# A minibinder against the mixed surface of RsbW

The binding site on the serine/threonine-protein kinase RsbW posed a problem of mixed chemistry. Its helices set aliphatic and aromatic side chains beside charged ones, so a partner had to cover nonpolar surface without stranding charges away from water.

Target sequence: MKIYKFESDPIILNDIEEIVVHFIKENDIPKALRYKIIVSSLEAITNSIYHGNCCNVQKKVQFGLERRSDRVVVIVEDEGDGFDYAKLPDPTTPDNIENPDGRGVFLMMKLSDYIEFNKKGNRVQLYFNI

Starting minibinder, 68 residues: DYFKLLEKAKEFEKKMKKLVKNLGGNLRVKLAVKKFQFVIKLFKEGEISEEEFQELLELFKKRFEKFQ

The binder presented its second and third helices to this site. All structures were computed, and each change in binding reflects a model's assessment of the interface, not a measurement. Each variant was made from the incumbent, the best design so far, and compared with it.

## The region around target Asp101 and Glu43

The predicted affinity of the Arg28Val and Arg63Lys variant decreased. In helix 2, binder Arg28 had lain against target Tyr50 and paired with Asp101, whereas valine made no steady contact. In helix 3, Lys63 lost arginine's salt bridges to target Glu43 and Glu98. Either loss could have been responsible.

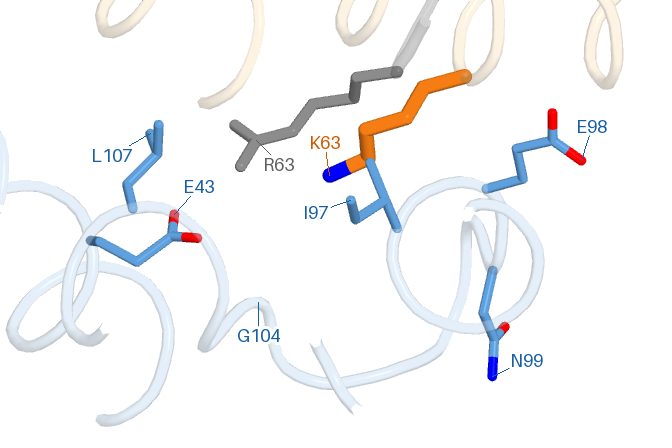
Arg63Lys, with the old side chain gray, the new one orange and target residues, including Glu43 and Glu98, blue. These views use one predicted model apiece and draw its polar contacts as dashes; the text goes by what most predictions agree on, which may be fewer bonds.

The Arg28Glu variant was predicted to bind more avidly than the incumbent, and replaced it. Glutamate kept the packing against target Tyr50 without the bridge to Asp101. That bridge therefore seemed dispensable, although the contacts did not explain the gain.

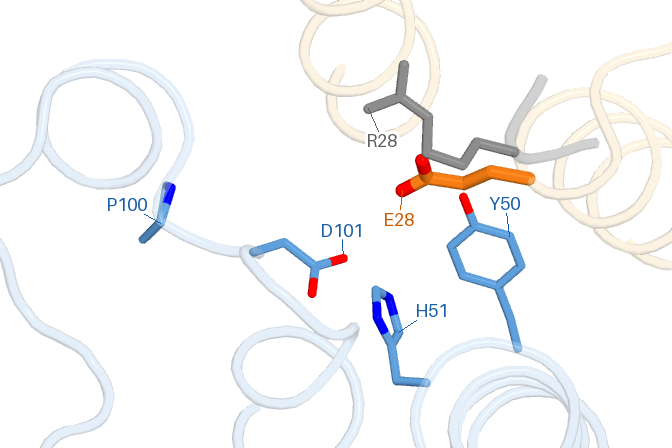
Arg28Glu beside target Tyr50, His51, Pro100 and Asp101.

Owing to Lys35Tyr, the modelled complex weakened greatly. From helix 2, binder Lys35 had formed a salt bridge with target Glu43 and a hydrogen bond with Thr46. Tyrosine preserved packing and hydrogen bonding but could not supply the charge, a likely cause of the decline.

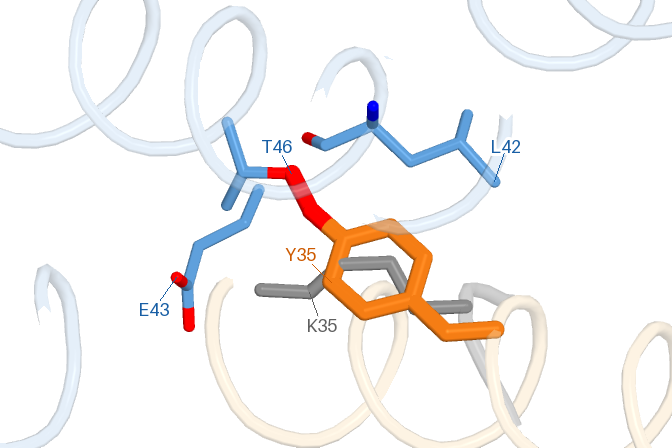
Lys35Tyr beside target Leu42, Glu43 and Thr46.

In the Lys35Asp variant, the binder's predicted hold was far weaker. No reliable arrangement of the complex emerged, but repulsion between aspartate and target Glu43 was a plausible reason.

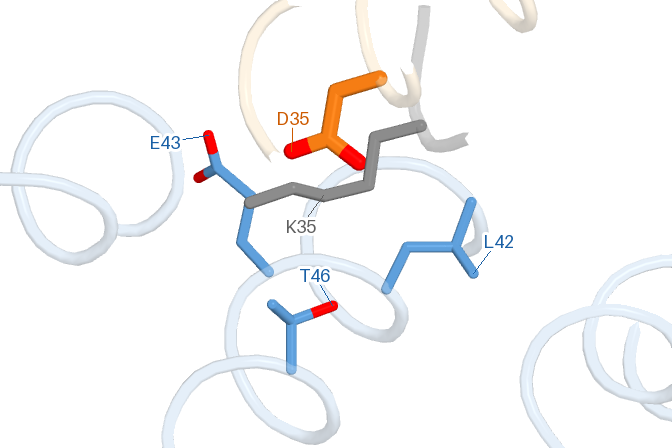
Lys35Asp with target Leu42, Glu43 and Thr46.

The computed affinity of the Lys35Ala and Lys66Glu variant decreased. Alanine gave up the bonds to target Glu43 and Thr46. The binder shifted, and its Glu66 hydrogen-bonded to the backbone of target Gly104. Loss of the cation at position 35 again fitted, though the two effects could not be separated.

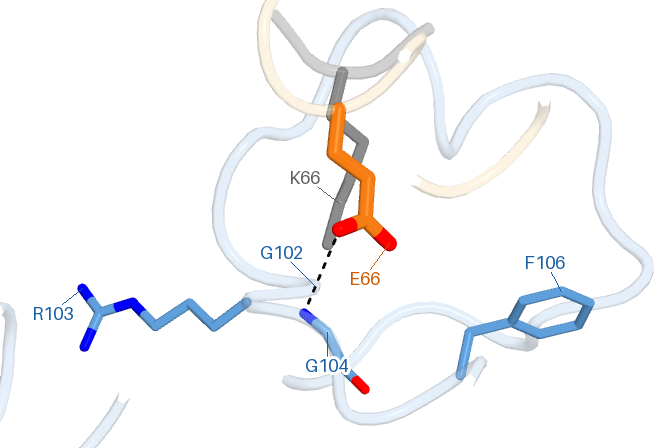
Lys66Glu near target Gly102 and Gly104, with the old binder laid onto the new pose.

## Helix 3 along target Leu107, Tyr35 and Glu98

The Lys30Glu and Leu59Ile variant was expected to bind more avidly, and both replacements were carried forward. Binder Glu30 only grazed target Pro10, while Ile59 kept leucine's contact with target Phe106 and added Leu107. Better nonpolar packing may have helped, but neither replacement was tested alone.

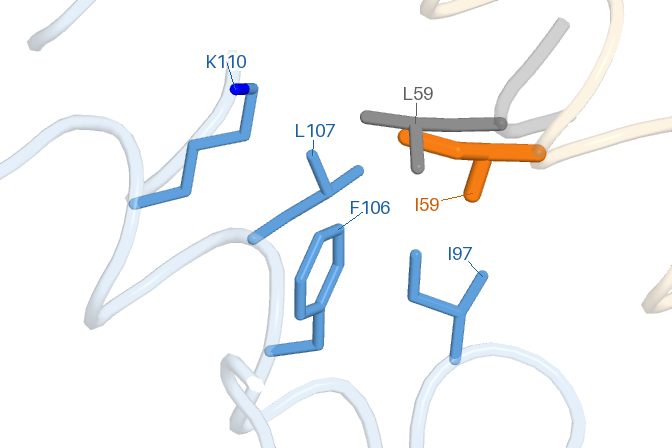
Leu59Ile among target Ile97, Phe106, Leu107 and Lys110.

With Glu52Ile, the modelled complex stayed about as stable as before, and the incumbent stood. Isoleucine still lay against target Tyr35 but lacked glutamate's hydrogen bond to it, suggesting that this bond was not essential.

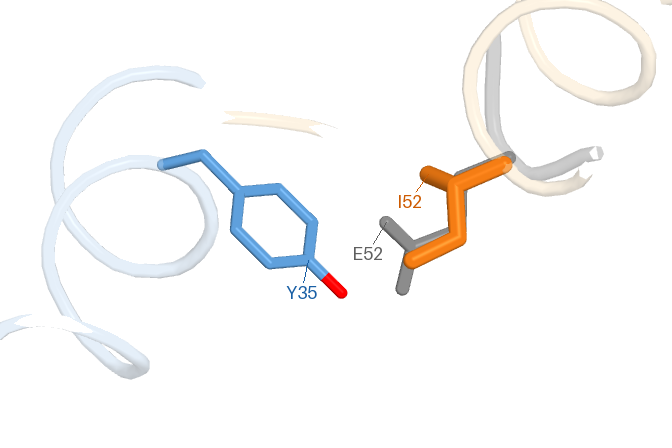
Glu52Ile beside target Tyr35.

In the Lys62Arg variant, the binder's predicted hold was essentially unchanged, and lysine stayed. Arginine added a salt bridge to an existing contact with target Glu98. Ion pairs often yield little when they must compete with water, which may have applied here.

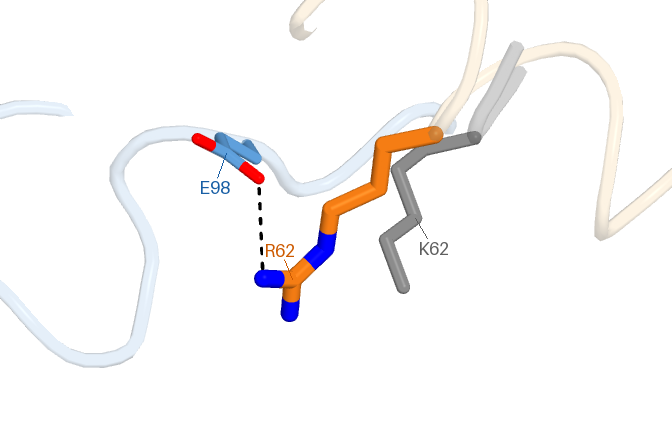
Lys62Arg beside target Glu98.

The Glu52Trp variant's predicted affinity decreased. The indole lost the hydrogen bond to target Tyr35 but extended the packing to Leu107, Lys110 and Leu111. Since isoleucine had shed the same bond harmlessly, tryptophan's bulk was the likelier difficulty.

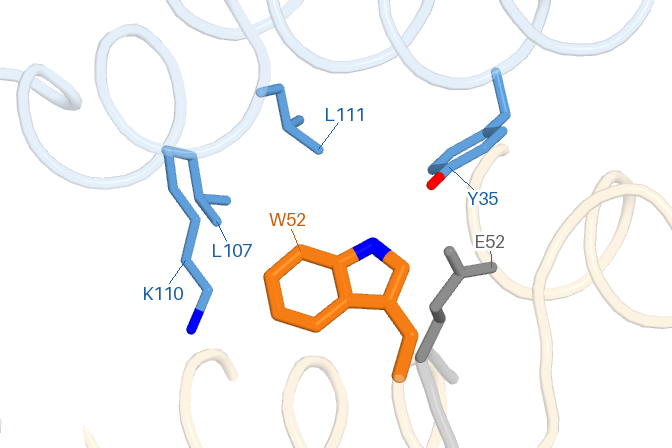
Glu52Trp among target Tyr35, Leu107, Lys110 and Leu111.

## Helix 2 along target Thr46 and Leu42

The Leu31Gln and Lys62His variant was predicted to bind far less avidly than the incumbent. Binder Leu31 had rested against target Pro10, Thr46 and Ile49, whereas glutamine met only Leu13. Binder His62 lost touch with target Glu98. A polar amide probably suited leucine's largely nonpolar surroundings poorly, though histidine may have contributed.

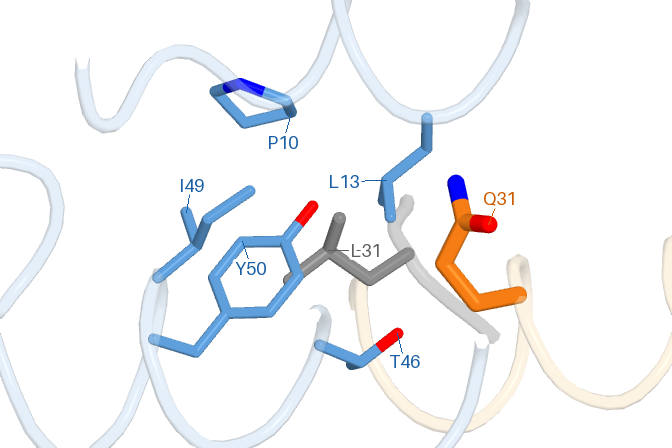
Leu31Gln among target Pro10, Leu13, Thr46 and Ile49.

Owing to Glu28Asp and Lys35Arg together, the modelled complex strengthened, and this variant became the incumbent. Binder Asp28 hydrogen-bonded to target His51 in place of Tyr50. Binder Arg35 retained the bonds to target Glu43 and Thr46, reached Val39 and hydrogen-bonded to the backbone of Leu42, as suits a guanidinium group with several donors. The pose shifted, bringing binder Phe38 against target Ile38 and Val39.

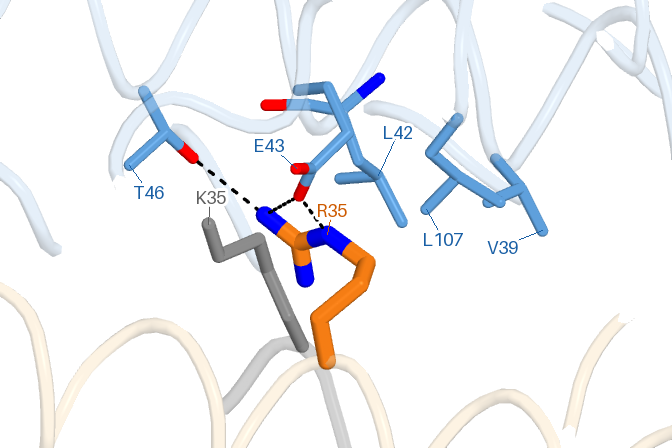
Lys35Arg among target Val39, Leu42, Glu43 and Thr46.

In the Phe38Ile variant, the binder's predicted hold was weaker. The ring had spanned target Glu17, Ile38, Val39 and Leu42, of which isoleucine reached only Leu42. The binder moved and lost its hydrogen bonds to target His51 and the Leu42 backbone, so the shorter, branched side chain may have unsettled the whole helix.

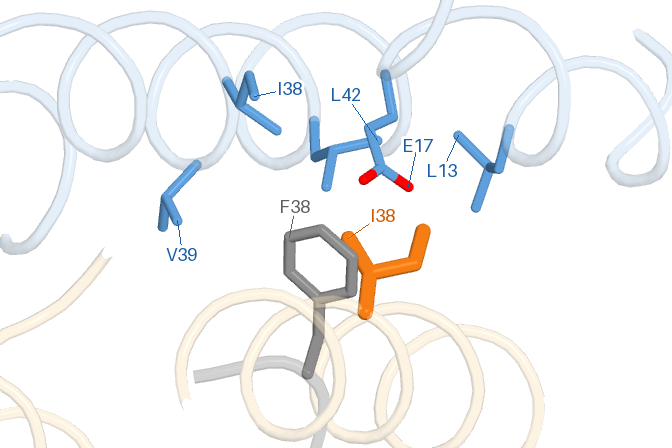
Phe38Ile among target Glu17, Ile38, Val39 and Leu42.

The computed affinity of the Phe38Ile and Lys62Arg variant also decreased. Binder Arg62 lay against target Ile97 and Glu98, whereas the incumbent's lysine had no steady partner. This apparently failed to offset the same losses along helix 2.

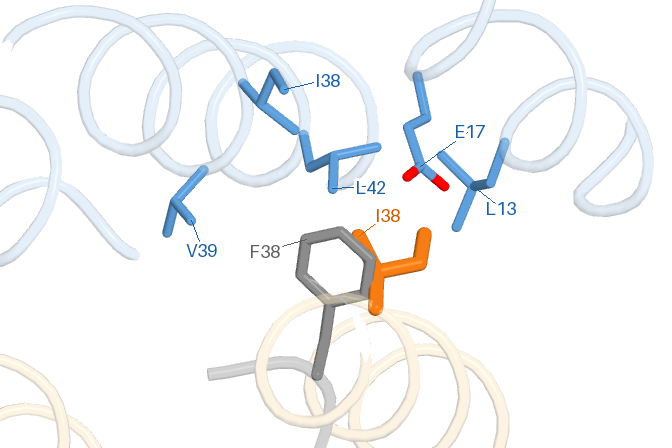
Phe38Ile, made alongside Lys62Arg, with target Glu17, Ile38, Val39 and Leu42.

The Asp28Glu and Glu51Gln variant was expected to bind less avidly. Binder position 51 had no lasting contact in either form, while the longer Glu28 lost the hydrogen bond to target His51. In this pose, the reach of the carboxylate probably mattered.

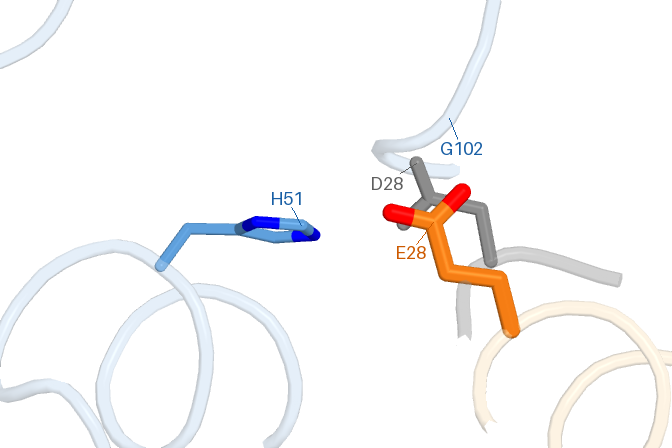
Asp28Glu near target His51 and Gly102.

Owing to Leu31Met and Glu52Gln, the modelled complex weakened. Methionine still met target Thr46 and Tyr50, and glutamine kept both the packing and the hydrogen bond with target Tyr35. The contacts left this decline unexplained.

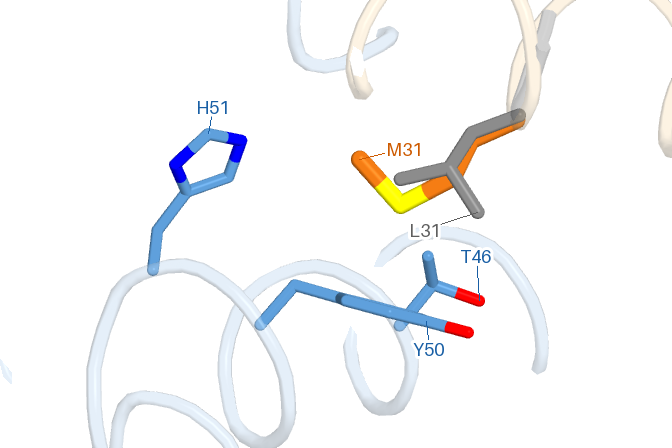
Leu31Met beside target Thr46, Tyr50 and His51.

## The flanks at target Glu17 and Lys110

In the Phe38Lys variant, the binder's predicted hold was about the same, and phenylalanine stayed. Lysine kept contact with target Leu42 and took over the salt bridge to Glu17 from binder Lys41. The new pairing may have compensated for reduced packing, as isoleucine could not.

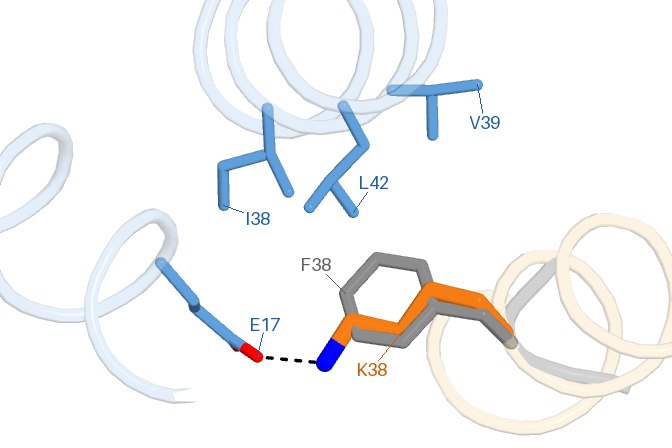
Phe38Lys among target Glu17, Ile38, Val39 and Leu42.

The Ile59Glu variant's predicted affinity decreased. Isoleucine had packed against target Leu107 and Lys110, whereas glutamate met Phe106, and binder Arg63 lost its bridge to target Glu43. Placing a carboxylate on this largely nonpolar patch probably carried a desolvation cost.

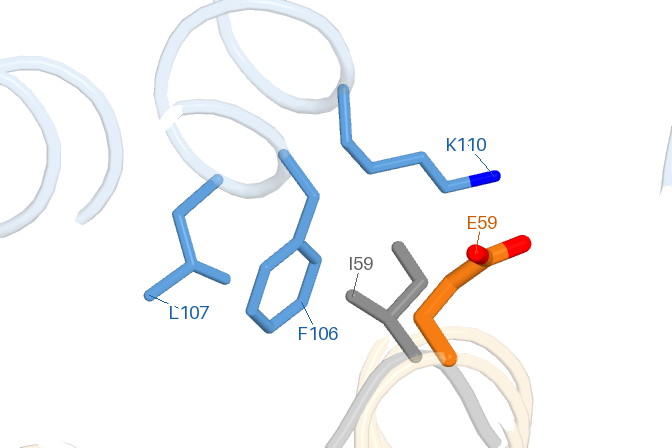
Ile59Glu beside target Phe106, Leu107 and Lys110.

The Phe38Ile and Glu52Gln variant was predicted to bind far less avidly than the incumbent. Isoleucine met target Leu13 and Leu42, and the pose again shifted at the expense of helix 2 hydrogen bonds. The decline exceeded that of Phe38Ile alone, suggesting a cost from binder Gln52 despite its preserved contacts with target Tyr35.

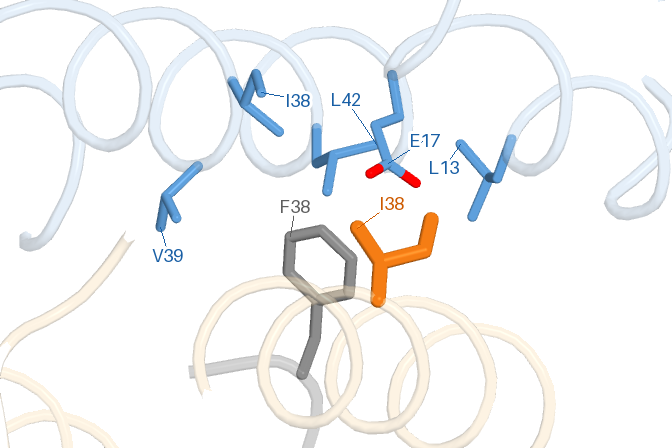
Phe38Ile, made alongside Glu52Gln, with target Leu13, Glu17, Ile38, Val39 and Leu42.

With Lys62Arg alone, the modelled complex remained about as stable as before, and the incumbent was retained. Neither side chain engaged the target steadily in this pose, consistent with the lack of effect.

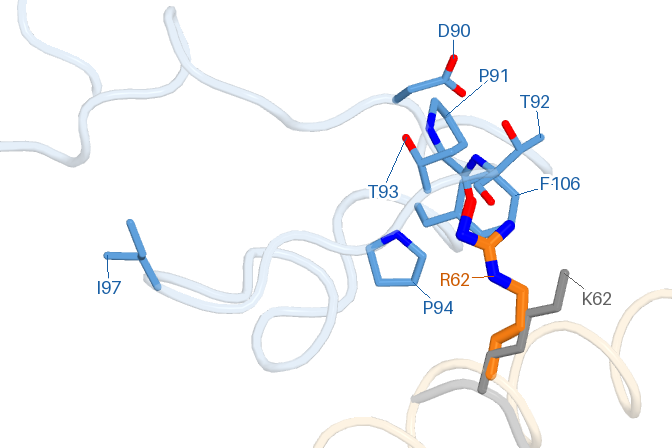
Lys62Arg with target Asp90 through Pro94, Ile97 and Phe106.

## The interface as a whole

The best design was the incumbent established by Glu28Asp and Lys35Arg. It differed from the start by Arg28Asp, Lys30Glu, Lys35Arg and Leu59Ile, and was predicted to bind far better, with a confidently modelled interface.

Final sequence: DYFKLLEKAKEFEKKMKKLVKNLGGNLDVELAVKRFQFVIKLFKEGEISEEEFQELLEIFKKRFEKFQ

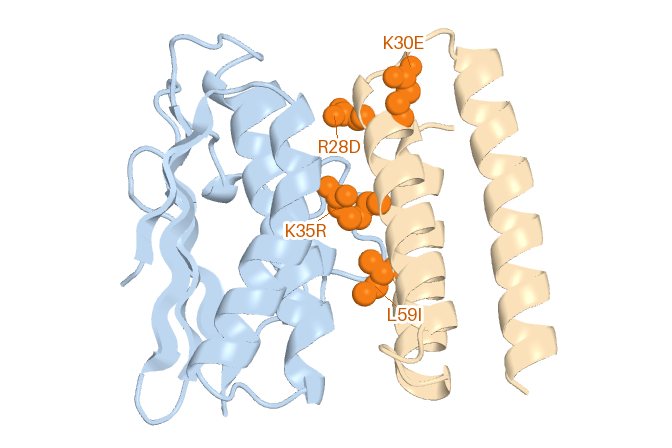
The final complex, with the target pale blue, the binder pale orange and side chains that differ from the start as orange spheres.

On helix 2, the predictions favored a cationic hydrogen-bond donor at binder position 35, facing target Glu43 and Thr46. The best combination paired arginine there with a short acid at 28, directed toward target His51. They also favored leucine at binder position 31 and a side chain with reach at 38, either phenylalanine for packing or lysine for pairing with target Glu17.

On helix 3, they favored an aliphatic residue at binder position 59, against target Leu107, and retained binder Arg63 as another partner for target Glu43. Binder position 52 accommodated glutamate or, in the earlier pose, isoleucine against target Tyr35, while arginine at 62 offered no advantage.

The predictions disfavored removing the positive charge at binder position 35, as well as isoleucine at 38, an acid at 59, tryptophan and probably glutamine at 52, and, less certainly, a polar residue at 31. Added contacts alone were no assurance of tighter predicted binding.